# Substitutions in an antibody Fv modelled against a DUF4926 protein

The target is a DUF4926 domain-containing protein from Williamsia sp. Leaf354, possibly a single domain of it. Its binding site spans strands, loops and a short helix, and mixes hydrophobic side chains with both kinds of charge.

Target sequence: MRDRIAEHDTVRLTAGIEKLGIPAGSLAVVLAIYTSPREGYEVEVVDDTGETLFQGVVGRGDLEIVKRSSPNG

Starting Fv: VH: QVQLQQSGAELVRPGTSVKVSCKASGYSVSSFVAEWIKQRPGQGLEWIGVIAMNRGKTNYNEKFRVKATLTADKSSSTAYMQLSSLTSDDSAVYFCARGTFDYWGQGTLVTVSA VL: DIVMTQAAPSVPVTPGESVSISCRSSKSLVLSNGLSQLFWFLQRPGQSPQVLIYRASDRYSGVPDRFSGSGSGTAFTLRISRVEAEDVGVYYCMQDSSKEVTFGSGTRLEIK

Predicted structure:
Amino acid sequence: MRDRIAEHDTVRLTAGIEKLGIPAGSLAVVLAIYTSPREGYEVEVVDDTGETLFQGVVGRGDLEIVKRSSPNG
Amino acid sequence: QVQLQQSGAELVRPGTSVKVSCKASGYSVSSFVAEWIKQRPGQGLEWIGVIAMNRGKTNYNEKFRVKATLTADKSSSTAYMQLSSLTSDDSAVYFCARGTFDYWGQGTLVTVSA
Amino acid sequence: DIVMTQAAPSVPVTPGESVSISCRSSKSLVLSNGLSQLFWFLQRPGQSPQVLIYRASDRYSGVPDRFSGSGSGTAFTLRISRVEAEDVGVYYCMQDSSKEVTFGSGTRLEIK
Repeated sequence: MRDRIAEHDTVRLTAGIEKLGIPAGSLAVVLAIYTSPREGYEVEVVDDTGETLFQGVVGRGDLEIVKRSSPNG
Repeated sequence: QVQLQQSGAELVRPGTSVKVSCKASGYSVSSFVAEWIKQRPGQGLEWIGVIAMNRGKTNYNEKFRVKATLTADKSSSTAYMQLSSLTSDDSAVYFCARGTFDYWGQGTLVTVSA
Repeated sequence: DIVMTQAAPSVPVTPGESVSISCRSSKSLVLSNGLSQLFWFLQRPGQSPQVLIYRASDRYSGVPDRFSGSGSGTAFTLRISRVEAEDVGVYYCMQDSSKEVTFGSGTRLEIK
């Protein structure tokens, strides 16, 4: 059973985006969560320098939680 | 909200070049990935290519690799597509869309006339 | 690259009826996570394409639930129940699973 994703969570793509050379496992930040008509997550995929490579809506199965949005400090 | 505003219609002569712009606004626009799509009158959609606006990385449909050149100006959140050596086959509406294809520009009509 | 085939160039419909539009890909669209990167768009006359479905079966936010997508791998279907006059236009499938994006040729939905 997968944990609930929250806005601003750090997540990881479970599949790549081949046209942009974005590998599976790439980090992303959740920007918005949609519950209707289906559960959807607007994410910002970043490169290893933190710059955005891609922004768009994906499903829960496309994401794996890496870090909760709460301050880790 | 995210908006993609394209430059206006172009009437150009064969053998010349034209440059179409696509300005993104709304959310963090410096991070947009821009897609370009061609549609000839009464015909279907053809993907031209993609540019990652923040780094200028591009990937093209092989059919358009010589015809089209994609560039971006990150500071103005504007993507550009230049079409070279224009012929009547290049007469079409050209759309930009962001990389998830959920937001599209209004289209730019390019007419190549002798 | 991947060829997207929409065998029917048009489908006539009476308002209130249901229709199905088919799309096939020349190669599997299934990604490493088991999902298919298949989109459906509606282009109404004189307008830009509007996304309806992503990942073969997920509706974009704000799309009515009478639009549903199904299928996986190489065969996909868009079903439109209780067709309304505003649904008239051309429906395109599109794959985004490879290094190049490709569209189907489109299926025009026409009111009888």

Numbering runs sequentially along each chain and follows no antibody scheme. All structures and effects described here are computed, and no binding was measured.

In the starting model, target Lys19 pairs with heavy Glu35 and light Asp96, while target Leu20 rests against heavy Val33 and Val50. Each step is compared with the working design, the best variant up to that point.

## Step 1. Heavy E35W and K57V, light R59W

Heavy E35W and K57V with light R59W leave the Fv a weaker predicted binder, and are set aside. The variant has no reliable pose. Previously, heavy Glu35 formed a salt bridge with target Lys19, heavy Lys57 hydrogen-bonded to the target Leu20 backbone, and light Arg59 had no lasting contact. Replacing the lysine's acidic partner with a bulky ring is a plausible cause, though not an isolated one.

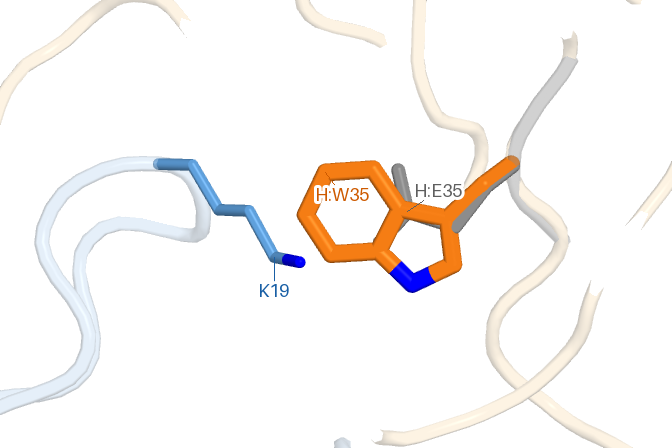
Heavy E35W near target Lys19, overlaid on the earlier pose, with the old side chain gray, the new one orange and target residues blue. Throughout, dashed lines are the polar contacts of just the one model drawn; only those that persist from model to model count as bonds in the text.

## Step 2. Heavy S31H, light S32L and S98Y

Under heavy S31H with light S32L and S98Y, the interface is predicted to weaken, and the variant is dropped. Light Ser32 had hydrogen-bonded to the target Thr14 backbone, light Ser98 had grazed target Glu18 and Lys19, and heavy Ser31 had no regular partner. Larger side chains may crowd the site, but no dependable pose emerges to show this.

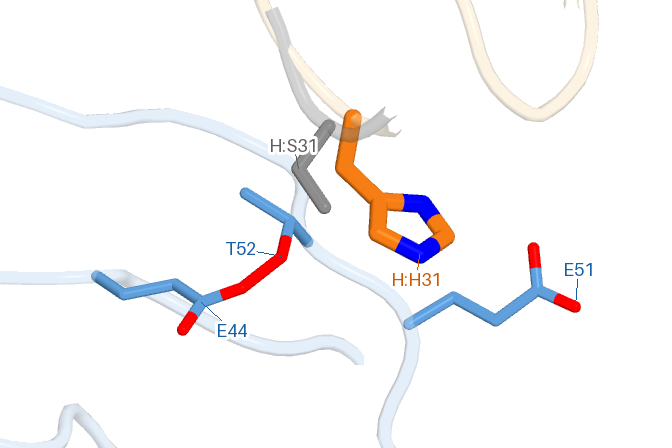
Heavy S31H, overlaid on the earlier pose, with target Glu44, Glu51 and Thr52.

## Step 3. Heavy S31R, light Y60L

The substitutions are heavy S31R and light Y60L, and the predicted hold is neither tighter nor looser. Heavy Arg31 reaches target Gln55 and forms a salt bridge with target Glu42. Light Leu60 lies against target Pro37 and Arg38, where tyrosine only brushed the proline. These contacts bring no net benefit, and neither substitution is kept.

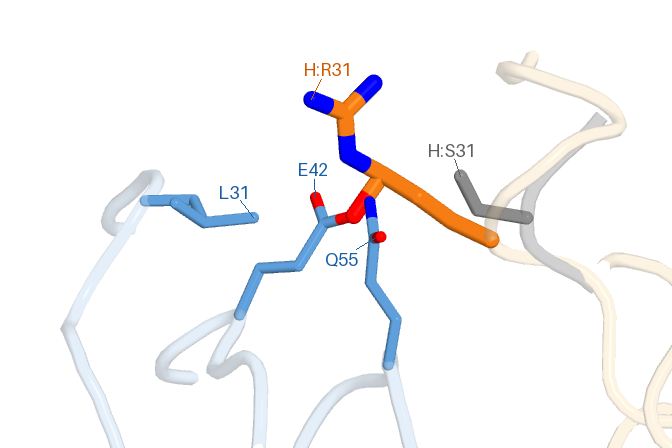
Heavy S31R with target Leu31, Glu42 and Gln55.

## Step 4. Heavy F101L

Once heavy F101L is introduced, the Fv is expected to bind as before. The phenylalanine's marginal contact with target Lys19 disappears, while heavy Glu35 now packs against that lysine. The ring appears to contribute little directly, and the working design is unchanged.

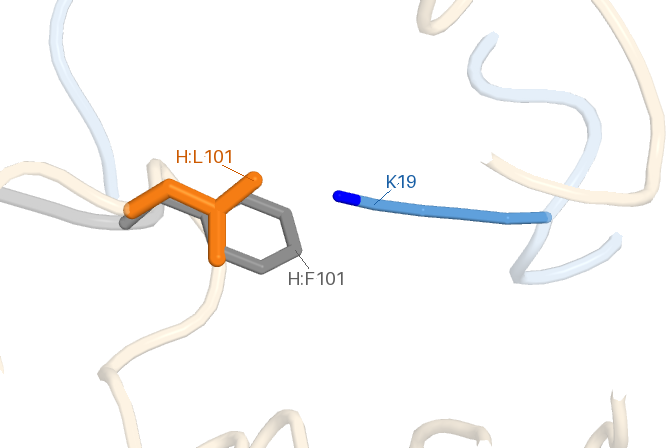
Heavy F101L with target Lys19.

## Step 5. Heavy V50E and G99W, light R59W

For the variant with heavy V50E, heavy G99W and light R59W, predicted binding strength falls sharply. No credible pose is found, and the set is discarded. Heavy Val50 had packed against target Leu20, and the heavy Gly99 backbone had hydrogen-bonded to target Lys19. A charge beside the leucine or bulk beside the lysine could each be disruptive, although the effects cannot be separated.

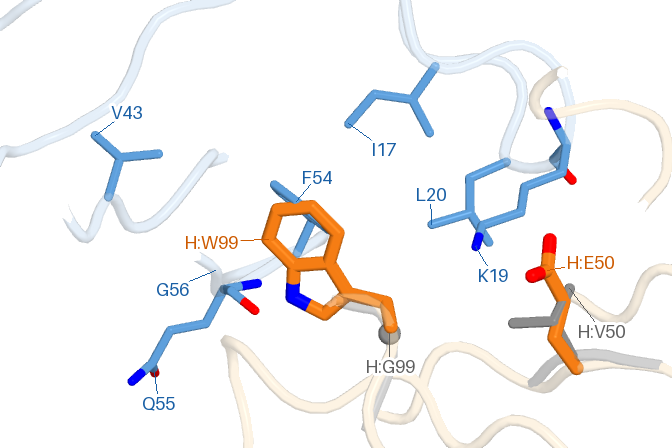
Heavy V50E and G99W, overlaid on the earlier pose, with target residues including Lys19, Leu20 and Phe54.

## Step 6. Heavy K57L, light L31K and L35Y

Heavy K57L with light L31K and L35Y makes the Fv a stronger predicted binder and gives a new working design. Heavy position 57 trades its hydrogen bond to the target Leu20 backbone for packing against target Leu53. Light Tyr35 keeps the contact with target Gly61, whereas light Lys31 only skims target Ala15 and Gly16.

Heavy Ala52, Thr100 and Asp102 gain packing against target Leu20, Val57 and Pro37, respectively. Light Asn33 loses target Thr14, and light Arg55 loses its salt bridge to target Asp62. Broader nonpolar contact may outweigh these losses, but the credit belongs to the set.

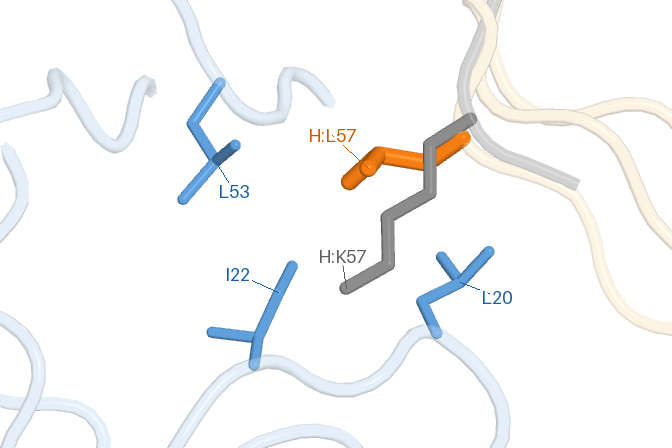
Heavy K57L with target Leu20, Ile22 and Leu53.

## Step 7. Heavy S30G

Under heavy S30G, the modelled interface becomes stronger, and the substitution is carried forward. The position itself hardly engages the target, grazing Glu42 before and Gln55 after. However, heavy Ser28 and Ser31 now hydrogen-bond to target Glu42, and Ser31 also to target Gln55. Glycine's flexibility may let CDR-H1 bring these hydroxyls into reach.

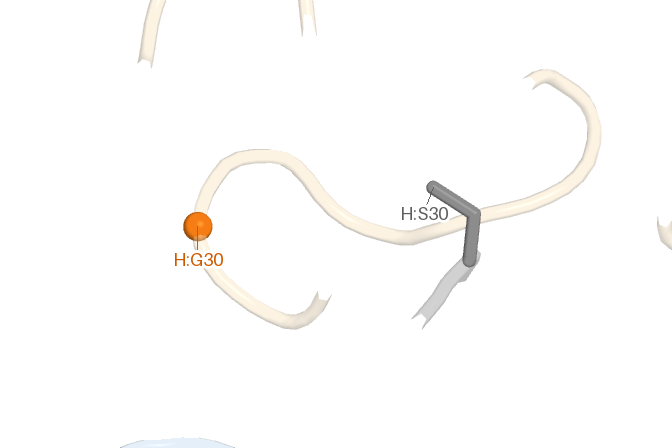
Heavy S30G, with no target residue close enough to draw.

## Step 8. Light Q37E

The substitution is light Q37E, and the computed hold on the target tightens, so it joins the working design. The glutamine had no lasting contact, the glutamate sits near the like charge of target Asp62, and light Ser32 loses its hydrogen bond to the target Thr14 backbone. These contacts do not explain the gain.

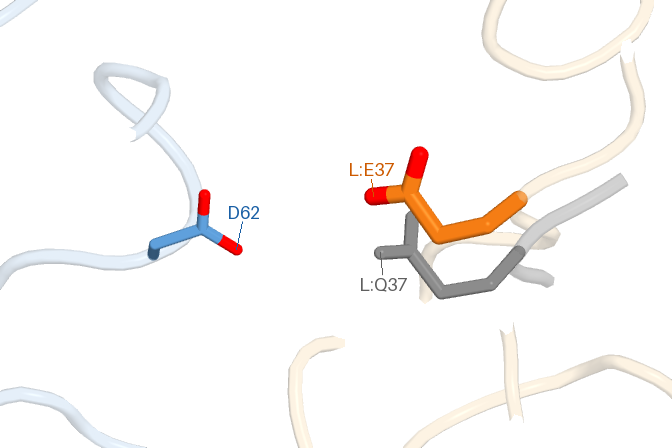
Light Q37E with target Asp62.

## Step 9. Heavy M53I and T100D, light D58S

Once heavy M53I, heavy T100D and light D58S are combined, the Fv is predicted to bind more loosely, and the set is not kept. Heavy position 53 and light position 58 have no steady contact before or after. Heavy Asp100 gives up the threonine's packing against target Val57 and scarcely reaches target Arg38. Light Asn33 and Ser61 also lose hydrogen bonds to the backbone of target Gly61 and Pro37, respectively.

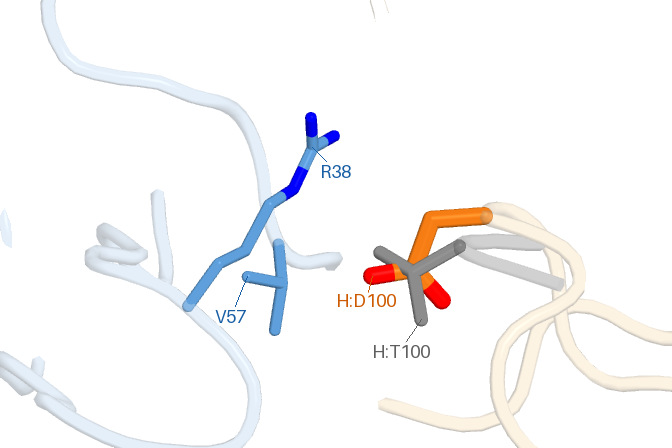
Heavy T100D with target Arg38 and Val57.

## Step 10. Light S32G

For light S32G, predicted binding strength persists at about the same level. The serine by now only brushes target Thr14 and Ala15, so little seems to be lost when glycine withdraws from them. The working design keeps serine.

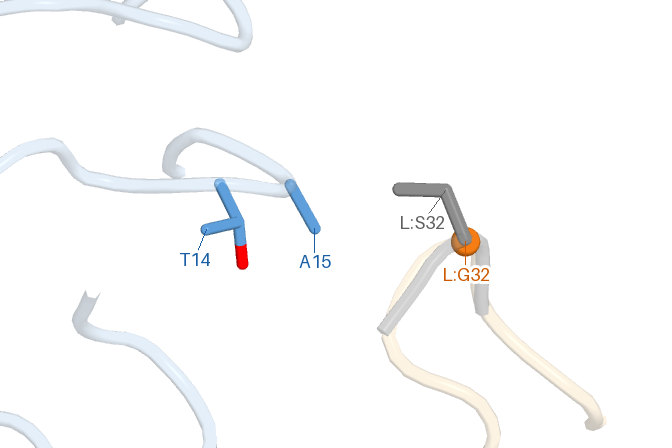
Light S32G with target Thr14 and Ala15.

## Step 11. Heavy T100D

Heavy T100D alone leaves the Fv a weaker predicted binder and is not adopted. The aspartate forms a salt bridge with target Arg38, at the expense of packing against target Val57. Heavy Ser28 also loses target Glu42, heavy Ala52 loses target Phe54, and light Asn33 loses its bond to the target Gly61 backbone. In this background, the ion pair apparently cannot repay those losses.

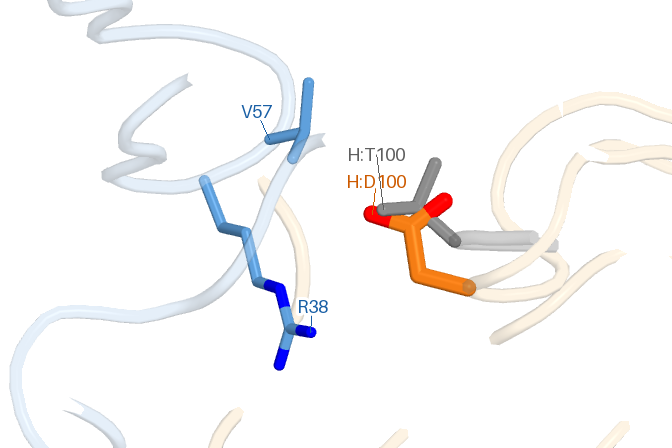
Heavy T100D with target Arg38 and Val57.

## Step 12. Light D58S

Under light D58S, the predicted interface is neither stronger nor weaker, and the aspartate stays. Although it paired with target Arg38 in the starting model, it no longer has a regular partner, and serine finds none. Heavy Ala52 loses its packing against target Phe54 without evident cost.

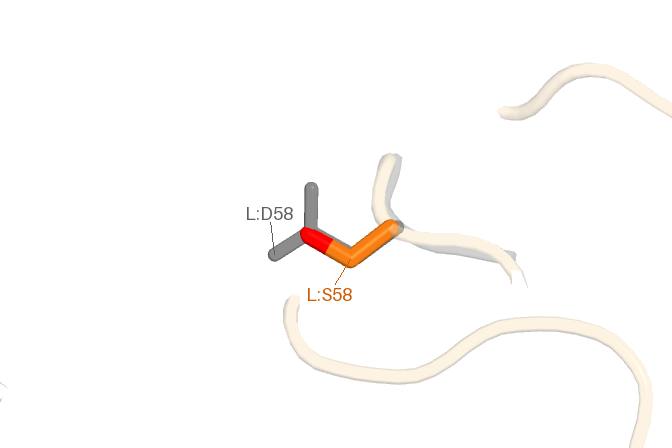
Light D58S, with no target residue close enough to draw.

## Step 13. Heavy V29I, M53I and T100D

The substitutions are heavy V29I, M53I and T100D, and the predicted hold tightens, so all are carried forward. Heavy Asp100 again exchanges target Val57 for a salt bridge with target Arg38, but heavy Phe32 now covers Val57 and target Tyr34. Heavy Asn54 moves from packing against target Thr52 to hydrogen-bonding with target Gln55, while heavy Ser28 and Ser31 lose their bonds to target Glu42 and Gln55, respectively.

Neither isoleucine steadily contacts the target. Comparison with steps 9 and 11 suggests that Ile29 helps position Phe32 to replace the packing that aspartate forfeits, although V29I is never tested alone.

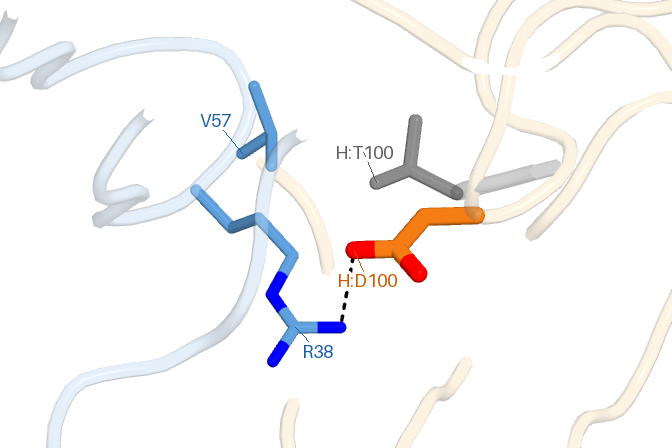
Heavy T100D with target Arg38 and Val57.

## Step 14. Light D58S

Once light D58S is placed in this newer background, the Fv is expected to bind as before. Neither side chain engages the target consistently, in agreement with step 12, and the working design stands.

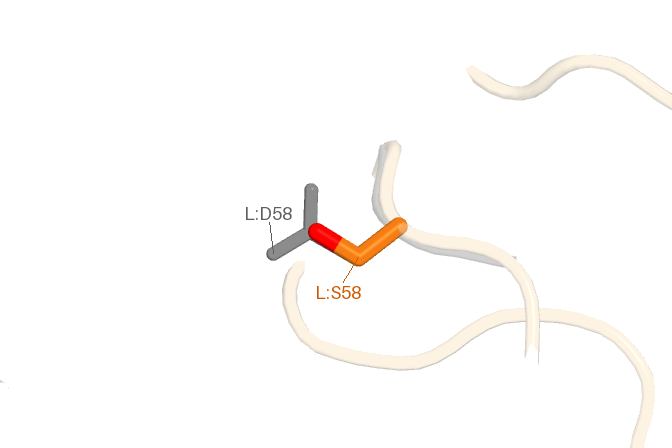
Light D58S, with no target residue near enough to be shown.

## Step 15. Heavy N59Y, light Y35H and D96P

For heavy N59Y with light Y35H and D96P, predicted binding strength shrinks greatly, and the variant is rejected. It yields no trustworthy pose. Heavy Asn59 had hydrogen-bonded to the target Lys19 backbone, light Asp96 had paired with that lysine's charge, and light Tyr35 had rested on target Gly61. As in steps 1 and 5, disturbing the partners of Lys19 is a likely but unproven cause.

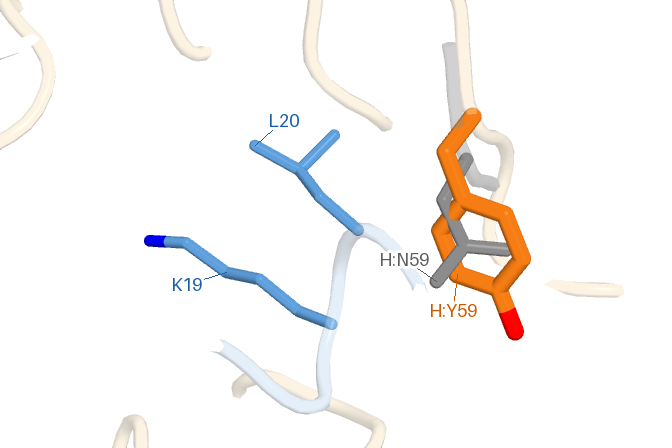
Heavy N59Y, overlaid on the earlier pose, with target Lys19 and Leu20.

## Step 16. Heavy D102N

Heavy D102N leaves the Fv a weaker predicted binder, so aspartate is retained. Asparagine still packs against target Pro37, but heavy Tyr103 no longer does. Heavy Asp100 loses its salt bridge with target Arg38, which gains a hydrogen bond from light Tyr60, and light Ser32 releases the target Thr14 backbone. Because the two side chains are similar in size, the result suggests that negative charge matters near Arg38.

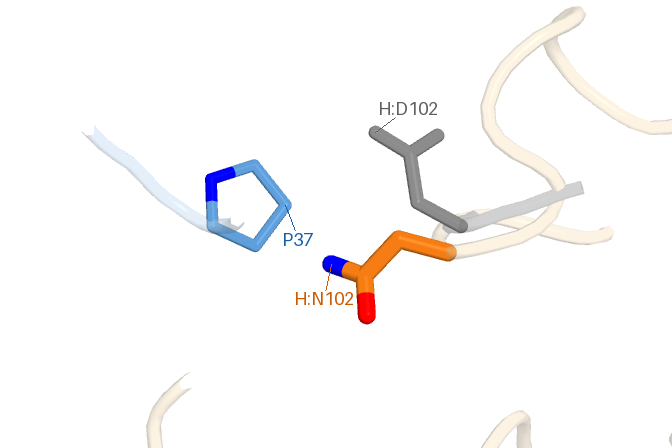
Heavy D102N with target Pro37.

## Step 17. Heavy I53M and L57K

Under heavy I53M and L57K, both reversions, the modelled interface becomes far weaker, and neither is kept. Heavy Lys57 touches target Leu20, as the leucine did, and restores the hydrogen bond to its backbone. Heavy Ala52 regains target Leu20, and heavy Gly99 regains target Lys19.

However, heavy Phe32 leaves target Tyr34 and Val57, and heavy Asn54 loses target Gln55. Heavy Met53 has no steady contact, so the pair may act indirectly by changing how the heavy loops sit.

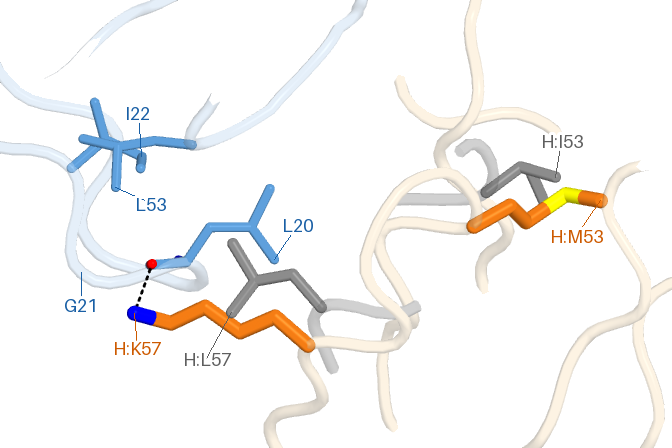
Heavy L57K and I53M with target Leu20, Gly21, Ile22 and Leu53.

## Step 18. Light S36T and Y60L

The substitutions are light S36T and Y60L, and the predicted hold tightens, so both are adopted. Light position 36 remains without a regular partner, and light Leu60 packs against target Pro37 and Arg38 as the tyrosine did. The salt bridge to Arg38 passes from heavy Asp100 to heavy Asp102, while Asp100 bonds to the arginine through its backbone. Light Ser32 loses its bond to the target Thr14 backbone.

The smaller leucine may let Arg38 settle against CDR-H3. Y60L brought no net gain alongside heavy S31R in step 3, however, so any benefit may depend on its background.

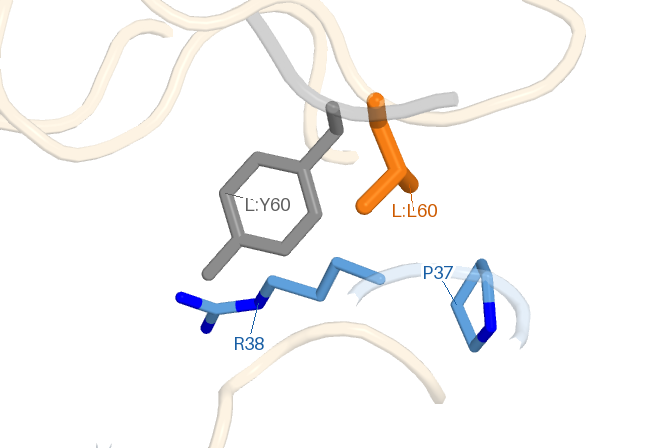
Light Y60L with target Pro37 and Arg38.

## The final design and what the target favors

The best design overall comes from step 18 and carries heavy V29I, S30G, M53I, K57L and T100D, with light L31K, L35Y, S36T, Q37E and Y60L. It is predicted to bind far more strongly than the starting Fv, with a confidently modelled interface.

Final Fv: VH: QVQLQQSGAELVRPGTSVKVSCKASGYSIGSFVAEWIKQRPGQGLEWIGVIAINRGLTNYNEKFRVKATLTADKSSSTAYMQLSSLTSDDSAVYFCARGDFDYWGQGTLVTVSA VL: DIVMTQAAPSVPVTPGESVSISCRSSKSLVKSNGYTELFWFLQRPGQSPQVLIYRASDRLSGVPDRFSGSGSGTAFTLRISRVEAEDVGVYYCMQDSSKEVTFGSGTRLEIK

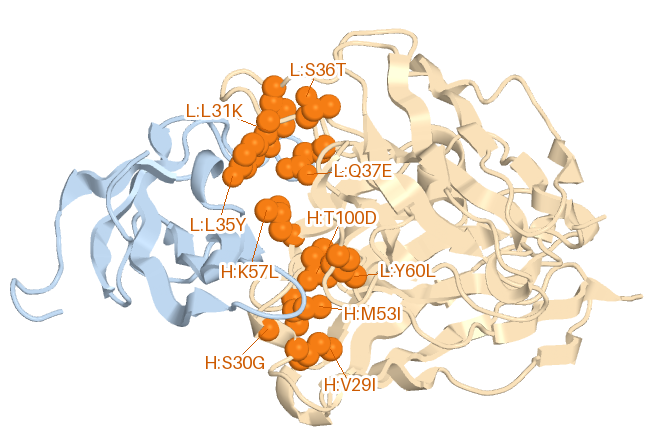
The final complex, with the target pale blue, the Fv pale orange and side chains that differ from the start as orange spheres.

The predictions favor enclosing target Lys19 with acids at heavy 35 and light 96, and with heavy Asn59 bonding to its backbone. They favor aliphatic side chains at heavy 50 and 57 against target Leu20, and the ring of heavy Phe32 over target Tyr34 and Val57. Target Pro37 and Arg38 suit an acid at heavy 102, with nonpolar packing from heavy Tyr103 and light Leu60.

Polar partners complete the modelled interface. Heavy Ser31 and Asn54 hydrogen-bond to target Glu42 and Gln55, aided apparently by glycine at heavy 30. Heavy Arg55 pairs with target Asp47 and light Lys31 with target Asp62, while light Asn33 and Tyr35 bond to the backbone around target Gly61.

The predictions disfavor combinations that put bulk or remove acids around target Lys19, neutralizing heavy Asp102, and reverting heavy Ile53 and Leu57 together. They also argue against trading the packing on target Val57 for a salt bridge unless another residue takes over that surface.